Engineer: An arginine on a strand of our target, the antitermination protein NusG, forms a salt bridge with the starting antibody Fv. Here are the sequences, numbered sequentially along each chain.

Target: MSYFAVQVKTGREEIFLKSAKKVLDSKDVTFLWPRKNLRIRRRGKWQDKVASVYPGYIFLETQKIDNDLYWALRKTQGFYRFLRDNQNIEPLSKNDEEILKHFISCGEIIEKSRVAFDENDRIHIISGPLKGLEGLIVKVNRRKGRVKIRLNLYNNTLYADLGIETVASSRDENTYNSSLNSENQK

Starting Fv: VH: QVQLVQSGAEVKKPGASVKLSCKASGFTFTIYSISWVRQAPGQGLEWMGEIYPPIGITNYAQKFQGRVTITADTSTSTAYMELSSLRSEDTAVYYCARIGSGGGGPFGNYLINVPDSWGQGTLVTVSS VL: DIQMTQSPSSLSASVGDKVTITCHASQGISKYLAWYQQKPGKAPKPLIYAASKLASGVPSRFSGGGSGADYTLTISSLQPEDFATYYCQQYYDTRWTFGQGTKVEIK

Structure prediction before any mutation:
């Protein structure tokens, strides 16, 4: 099995998928669309919204892109191109494939990761989709509850925001108690 | 295999404290949070709190804030829960559970951010 | 804290019946909901997470659904081994809460 990417019009991923699945009722191809939960502010309230991890991309798991699959997708509403292009279709690199598989293993919609911040404001991933991806983190936005990670796709750098939720810290409580104990012991 | 083995049953008087243990095996203790959940006889499940052992970060249910202390010893792969100022309504079975951490690709945990493995439970009886 | 209310508190059903249990959260929880099965004297067993995803080894007769504040657990064809108490749990907030439970009796 190999993994391929199709570029679609950003924001039209769902329409593309529904149309493509309707035309391609085949057991030889699986469509993959990694999605995530993000917290947004709307009308003064925080709420969650689902977004693509790779905006404008749909992935295929299949042995090959045969002629029937190729033309079915080219004619599907929202289709833009195969990667790297329509005449030179390449599977994902092993590194890109591994990251994609990681996101797919987290489910259809990637949950927020549970995090904590230490006394030096360094982020610690407690659980969730960011566990094992700490080295990809390039920015933390604590207010919005997001981290930005660096991804690659066909040797192009992409950035994605993933959701986080901060676990309340009893380290602050333990730090307070330790300060009291240190004063008494010294 | 993943195991969480809890300490034995305890009988306590009102006003005392109890400290329960939960020894982990079959997984890397330092990459998972451990949660504590209790269940009074004939009653539902009640979450008490959790710990992330590598940095000792804890999170407690509001009801137990100030009475519960959850700790971990990474050298023995053991989590502990101490409940103080015991009352008769604290009579319950106390469970520890591992929280699914995610990561690890196709061989990773299919349960993420929720308990994926539970200890056998420890009965604590509080009576005069 | 987010309050979780299950309905019904108990029910009796025959083998082969379709059973639906509901869970209401005091606010939207964005499908951060799990379901557990517990048999007497045993620790809870996870059934469903992310509102609709089956845990490993759970029979396909179990399904979950819902969104916002309202969620369901459905057993499409009740089996004798499904006699148990079922709990919902929100994990939207870092301080988890469980529903009161629904006891399913097979008669």
């Amino acid at each position: 099995m190999s993994y391929f990417a199709v570029q679609v019009k950003t924001g039209r991923e769902e329409i593309f998928l529904k149309s493509a699945k309707k035309v391609l009722d085949s057991k030889d191809v699986t469509f993959l669309w990694p999605r995530k939960n993000l917290r947004i502010r709307r009308r003064g309230k925080w709420q969650d919204k689902v977004a693509s991890v790779y905006p404008g991309y749909i992935f295929l798991e299949t042995q090959k892109i045969d002629n029937d699959l190729y033309w079915a997708l080219r004619k599907t509403q929202g289709f833009y191109r195969f990667l790297r292009d329509n005449q030179n279709i390449e599977p994902l690199s092993k590194n890109d494939e591994e990251i994609l598989k990681h996101f797919i293993s987290c489910g259809e919609i990637i949950e927020k990761s549970r995090v904590a911040f230490d006394e030096n404001d360094r982020i610690h991933i407690i659980s969730g989709p960011l566990k094992g991806l700490e080295g990809l983190i390039v920015k933390v936005n604590r207010r919005k509850g997001r981290v930005k990670i660096r991804l690659n796709l066909y040797n192009n750098t992409l950035y994605a925001d993933l959701g986080i939720e901060t676990v309340a810290s009893s380290r602050d409580e333990n730090t307070y108690n330790s300060s009291l104990n240190s004063e008494n012991q010294k | 295999q993943v195991q969480l083995v809890q300490s034995g049953a305890e009988v306590k008087k009102p006003g005392a404290s109890v400290k329960l243990s939960c020894k982990a095996s079959g997984f890397t203790f330092t990459i998972y949070s451990i949660s504590w959940v209790r269940q009074a006889p004939g009653q539902g499940l009640e979450w008490m709190g959790e710990i992330y052992p590598p940095i000792g970060i804890t999170n407690y249910a509001q009801k137990f804030q100030g009475r519960v202390t959850i700790t971990a010893d990474t050298s023995t792969s053991t989590a502990y829960m101490e409940l103080s100022s015991l009352r008769s309504e604290d009579t319950a079975v106390y469970y520890c559970a591992r929280i699914g951490s995610g990561g690890g690709g196709p061989f990773g945990n299919y349960l993420i951010n929720v308990p994926d493995s539970w200890g056998q439970g420890t009965l604590v009886t509080v009576s005069s | 804290d987010i309050q979780m209310t299950q309905s019904p508190s108990s029910l009796s059903a025959s083998v082969g019946d379709k059973v639906t249990i509901t869970c209401h959260a005091s606010q939207g929880i964005s499908k951060y909901l799990a379901w557990y099965q517990q048999k007497p004297g045993k620790a809870p067993k996870p059934l469903i997470y992310a509102a609709s995803k089956l845990a490993s080894g759970v029979p396909s007769r179990f399904s979950g659904g819902g969104s916002g504040a309202d969620y369901t657990l459905t057993i499409s064809s009740l089996q004798p081994e499904d006699f148990a108490t079922y709990y919902c749990q929100q994990y939207y907030d870092t301080r988890w809460t469980f529903g009161q439970g629904t006891k399913v009796e097979i008669k």

Analyst: That is target R114, paired with VH E50. Every structure here is predicted, and every verdict on binding is computed from those interfaces rather than measured.

Engineer: We begin with I to V at VH position 57, K to R at VL position 53 and W to F at VL position 96. I57 rests against target A116 and S169, K53 against G107, and W96 has no regular partner.

Analyst: Computed binding goes up, making this the current lead. V57 keeps A116, R53 adds hydrogen bonds to the backbone of target S105 and C106, and F96 grazes R114. VH I55 also picks up target D118. No swap can take the credit alone.

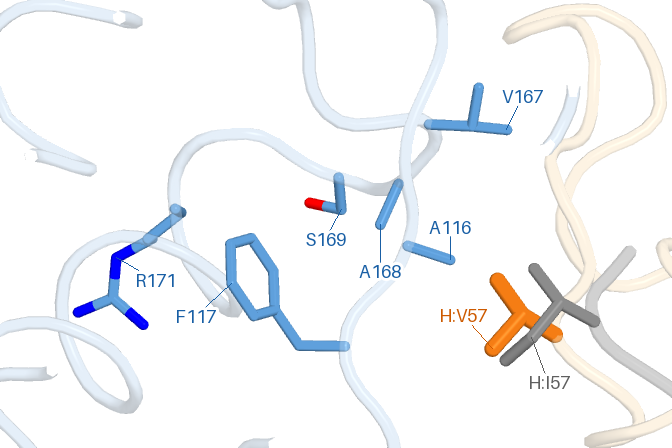
I to V at VH position 57 near target A116, V167 and S169, with the old side chain gray, the new one orange and target residues blue. These views use one predicted model apiece and draw its polar contacts as dashes; the text counts only contacts that most of the models share.

Engineer: What about P to K at VH position 54 with K to R at VL position 31? Neither original residue consistently touches the target.

Analyst: The design scores far below the lead, with no reliable bound arrangement predicted. Lost contacts cannot explain that, though the rigid proline may shape CDR-H2.

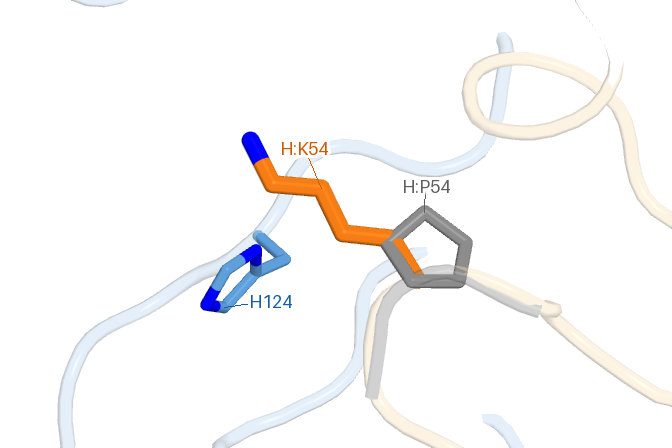
P to K at VH position 54 near target H124, overlaid on the earlier pose.

Engineer: Take Y to H at VH position 52, S to Y at VH position 101 and T to N at VL position 94. Y52 lies against target I126, S101 makes a backbone-to-backbone hydrogen bond with G128, and T94 meets E165 and V167.

Analyst: This is expected to be a much weaker binder, and its placement is uncertain. More polar residues at 52 and 94, or bulk at 101, could each be responsible.

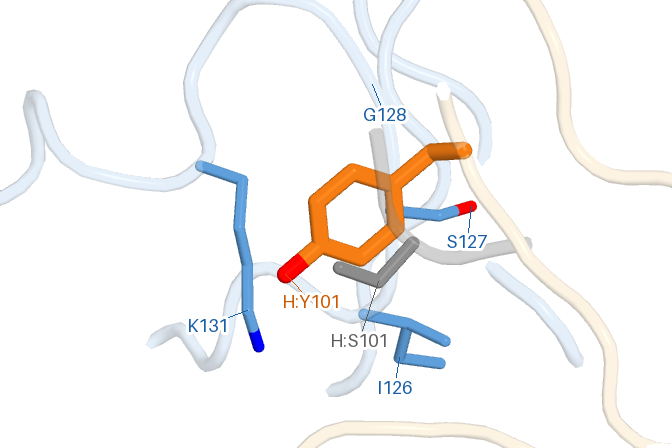
S to Y at VH position 101 near target I126, S127, G128 and K131, overlaid on the earlier pose.

Engineer: Suppose T to N at VL position 94 comes with Y to F at VH position 52, changing those same contacts with E165, V167 and I126.

Analyst: Computed binding drops sharply, with no dependable pose. F preserves the ring, so I suspect N94, which lacks threonine's methyl group for packing. The swaps aren't separated, though.

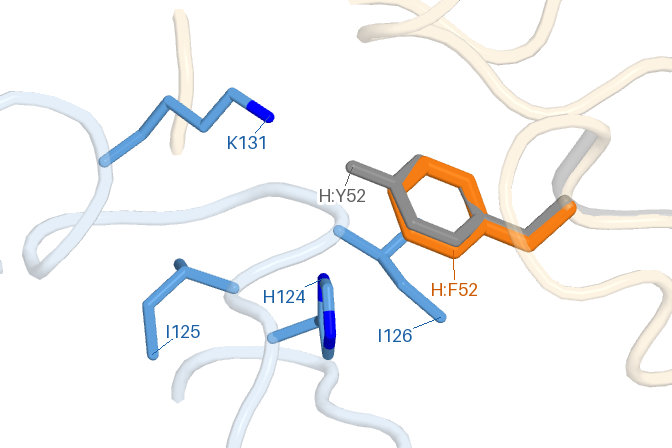
Y to F at VH position 52 near target H124, I126 and K131, overlaid on the earlier pose.

Engineer: And N to A at VH position 113? This CDR-H3 residue hydrogen-bonds to target E111, S127 and the backbone of K112 and G128, and leans on R114.

Analyst: That is expected to reduce affinity greatly, and the complex is no longer confidently modelled. Asparagine's amide both donates and accepts hydrogen bonds, so alanine probably dismantles a central network.

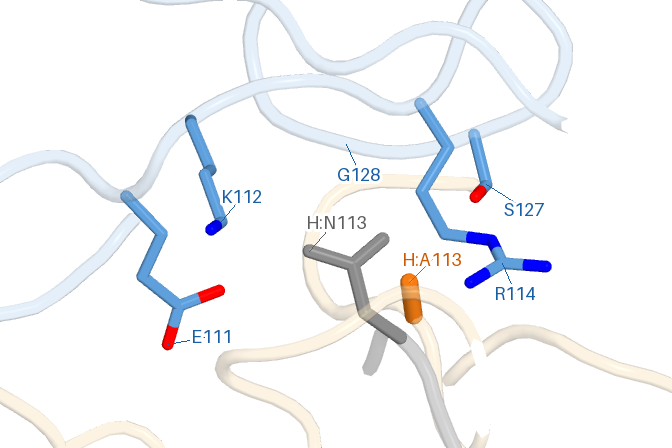
N to A at VH position 113 among target E111, K112, R114, S127 and G128.

Engineer: Consider V to L at VH position 57, Y to R at VL position 32 and R to Y at VL position 53. V57 touches target A116, Y32 covers E111 and K112 and bonds to the latter's backbone, and R53 engages S105 through G107.

Analyst: It scores far below the lead, without a trustworthy pose. Replacing a ring with a positive charge beside target K112 may hurt, but any of the swaps could contribute.

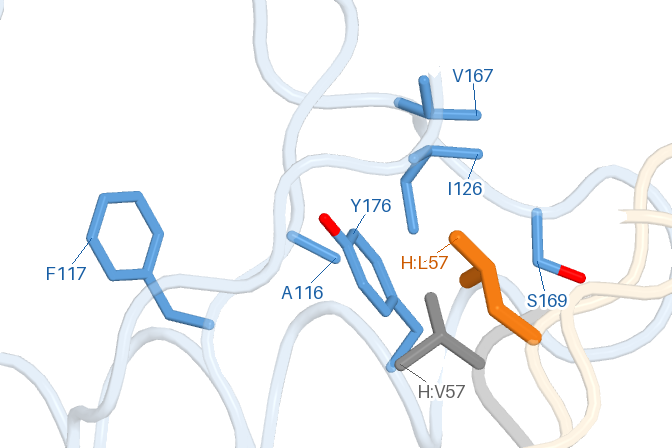
V to L at VH position 57 near target A116, I126, V167 and S169.

Engineer: How does R to N at VL position 53 fare alone? The arginine bonds to the target backbone at S105 and C106 and touches G107.

Analyst: Computed binding is essentially unchanged, so the lead stands. N53 merely brushes G107, suggesting those hydrogen bonds contribute little.

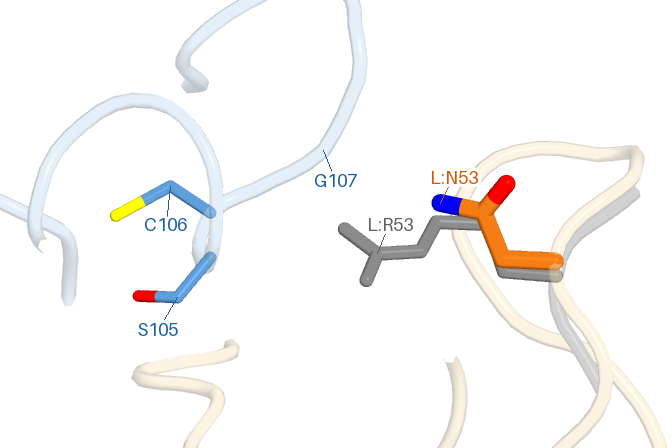
R to N at VL position 53 beside target S105, C106 and G107.

Engineer: And K to R at VL position 31 by itself, where the lysine has no lasting contact?

Analyst: It scores level with the lead, which we keep. The arginine finds no partner either. That points to K at VH position 54 as the trouble in the earlier pair.

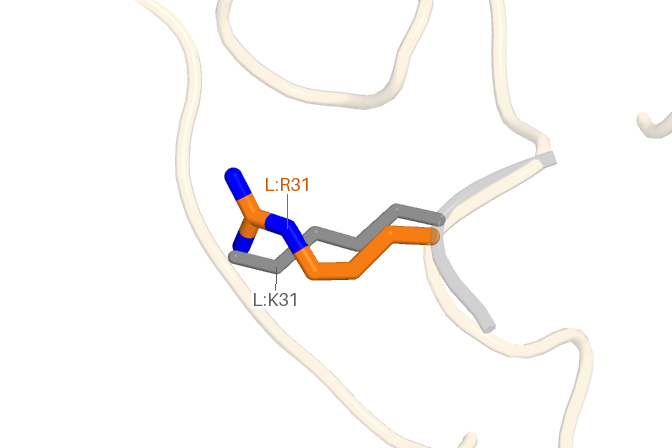
K to R at VL position 31, with no target residue close enough to draw.

Engineer: Now Y to T at VH position 110 and D to T at VL position 93. Y110 skims target S105, and D93 sits near E165, another negative charge.

Analyst: The pair is expected to enhance affinity and becomes the current lead. Neither threonine holds a contact, but VH I112 gains packing against target C106. Relief of charge repulsion is a plausible reason, although the swap in CDR-H3 may matter too.

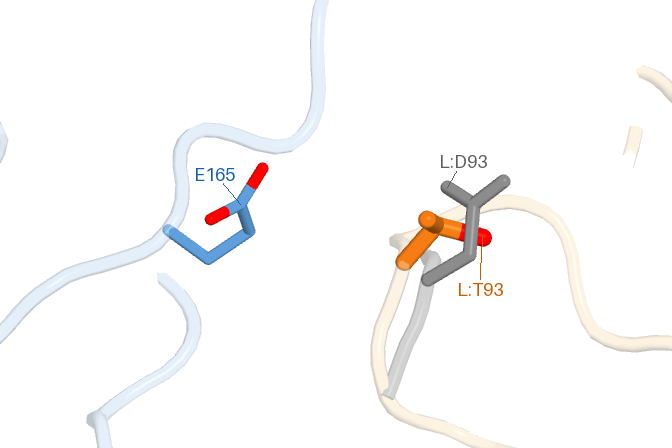
D to T at VL position 93 near target E165.

Engineer: What of G to S at VH position 103? The glycine lightly touches target H102, S105, C106 and G128.

Analyst: Computed binding holds about steady, and the swap isn't kept. S103 only grazes target K131, apparently trading marginal contacts for another.

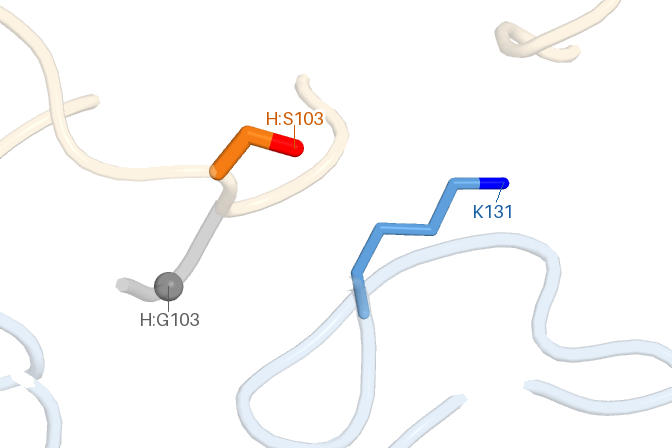
G to S at VH position 103 near target K131, with the old binder overlaid on the new pose.

Engineer: Then E to Y at VH position 50, the salt-bridge partner of target R114?

Analyst: We expect a far weaker binder, with no convincing pose. A bulky neutral ring cannot balance the arginine's charge and may crowd it as well.

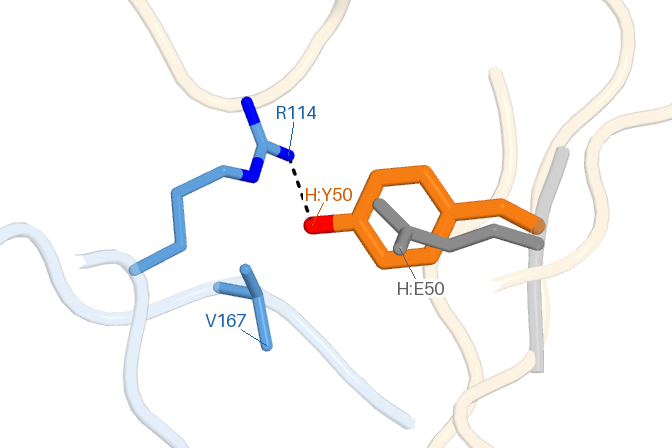
E to Y at VH position 50 near target R114 and V167.

Engineer: Try Y to F at VH position 52 with Y to Q at VL position 92. In this lead, Y52 touches target I126 and hydrogen-bonds to K131, while Y92 both packs against and bonds to D48.

Analyst: Computed binding goes down, and the pose moves. F52 lies against H124 and I126 without the K131 bond, and Q92 hardly reaches D48 or K112. VH S101 loses its bond to target G128, and VH L111 replaces I112 against C106. Either swap might cause this rearrangement.

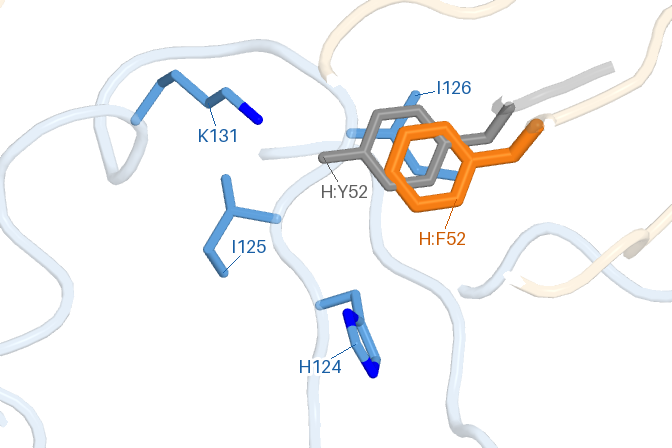
Y to F at VH position 52 beside target H124, I126 and K131.

Engineer: What happens with V to N at VH position 57 and F to Y at VH position 107? V57 now sits against target A116 and V167, and F107 brushes S105.

Analyst: This design scores well below the lead, a large drop. N57 touches A116 and S169 and bonds to V167's backbone, while Y107 reaches target E98. But the Fv shifts, and VH I112 leaves C106. The new contacts apparently don't compensate, whichever swap drives the move.

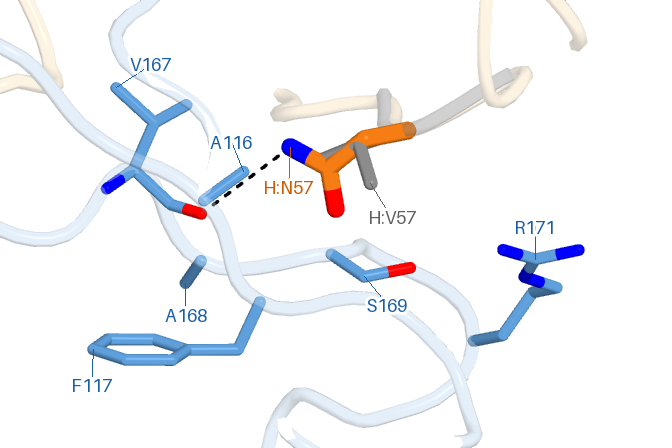
V to N at VH position 57 near target A116, V167 and S169.

Engineer: How about Y to E at VH position 52 alone, where the tyrosine meets target I126 and K131?

Analyst: It is expected to reduce affinity severely, and no pose is credible. Glutamate could in principle pair with K131, but hydrophobic I126 probably needs the ring's cover.

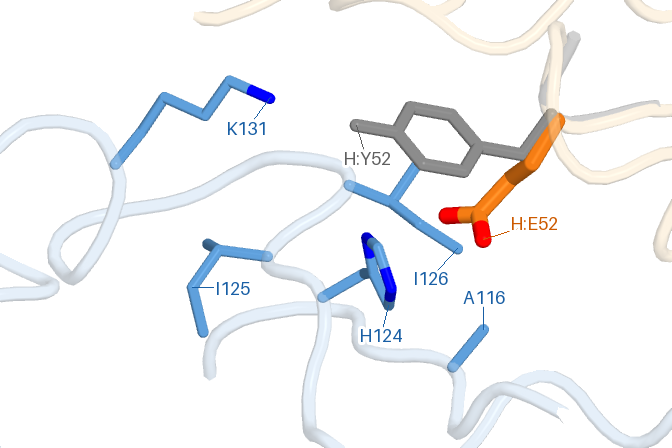
Y to E at VH position 52 near target H124, I126 and K131, overlaid on the earlier pose.

Engineer: And I to D at VH position 31, in CDR-H1? Its backbone hydrogen-bonds to target K131.

Analyst: This is expected to be a stronger binder, and it becomes the current lead. D31 only skims I126 and K131, and VH Y52 loses its K131 bond, so direct contacts don't explain the gain. Longer-range attraction to the lysine might.

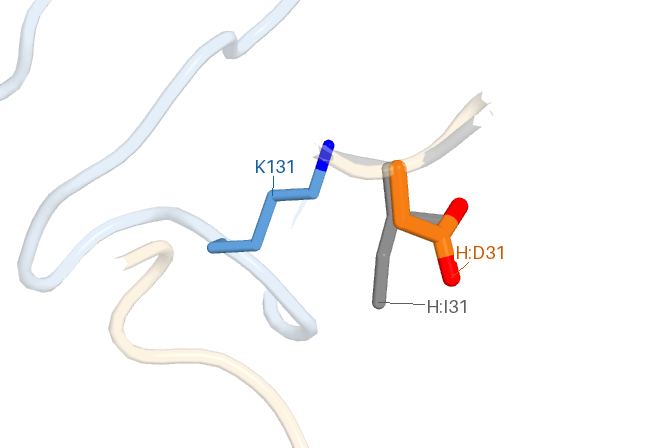
I to D at VH position 31 near target K131.

Engineer: Consider N to Y at VH position 113 with Y to K at VL position 32. N113 holds its network around target E111, S127 and G128, and Y32 lies over E111 and K112.

Analyst: Computed binding falls steeply, leaving the arrangement unresolved. Tyrosine may be too large for the amide's niche, and lysine may repel K112. Their effects can't be separated.

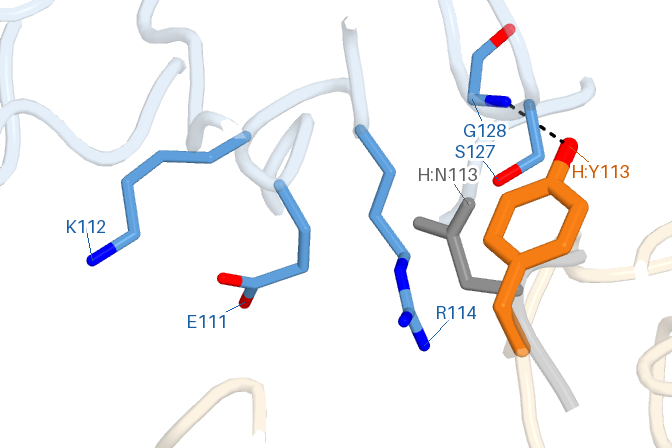
N to Y at VH position 113 among target E111, K112, R114, S127 and G128.

Engineer: Which design is best overall?

Analyst: The current lead, carrying D31, V57 and T110 in VH and R53, T93 and F96 in VL. It scores far above the start, although its predicted interface is only moderately confident.

Final Fv: VH: QVQLVQSGAEVKKPGASVKLSCKASGFTFTDYSISWVRQAPGQGLEWMGEIYPPIGVTNYAQKFQGRVTITADTSTSTAYMELSSLRSEDTAVYYCARIGSGGGGPFGNTLINVPDSWGQGTLVTVSS VL: DIQMTQSPSSLSASVGDKVTITCHASQGISKYLAWYQQKPGKAPKPLIYAASRLASGVPSRFSGGGSGADYTLTISSLQPEDFATYYCQQYYTTRFTFGQGTKVEIK

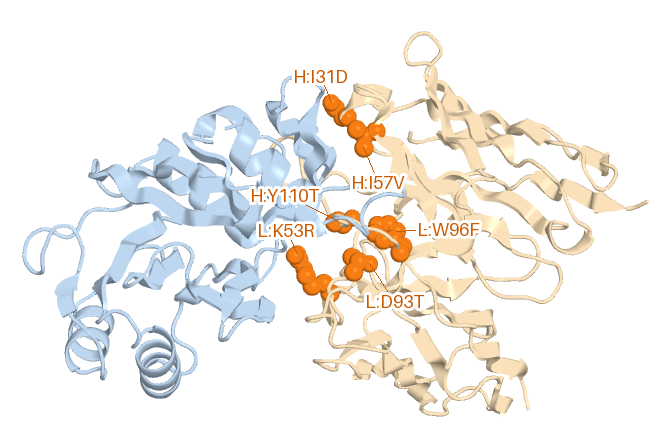
The final complex, with the target pale blue, the binder pale orange and side chains that differ from the start as orange spheres.

Engineer: So what does this target want from a binder?

Analyst: The predictions favor an acid at VH 50 facing target R114, a compact amide at VH 113 bonding around E111 and S127, and a tyrosine ring at VH 52 over H124 and I126. Replacing any of these alone sharply lowers computed binding. They also favor an aspartate at VH 31, near target K131.

With less certainty, since the evidence comes from combined swaps, they favor proline at VH 54, a small hydrophobic residue at VH 57 against target A116, tyrosines at VL 32 and 92 against K112 and D48, and threonine at VL 94 against V167. VL 31, VL 53 and VH 103 tolerate the single swaps tried.

They suggest avoiding an acid at VL 93 beside target E165, a positive charge at VL 32, and a pose that pulls VH I112 away from C106, even when it offers a new hydrogen bond.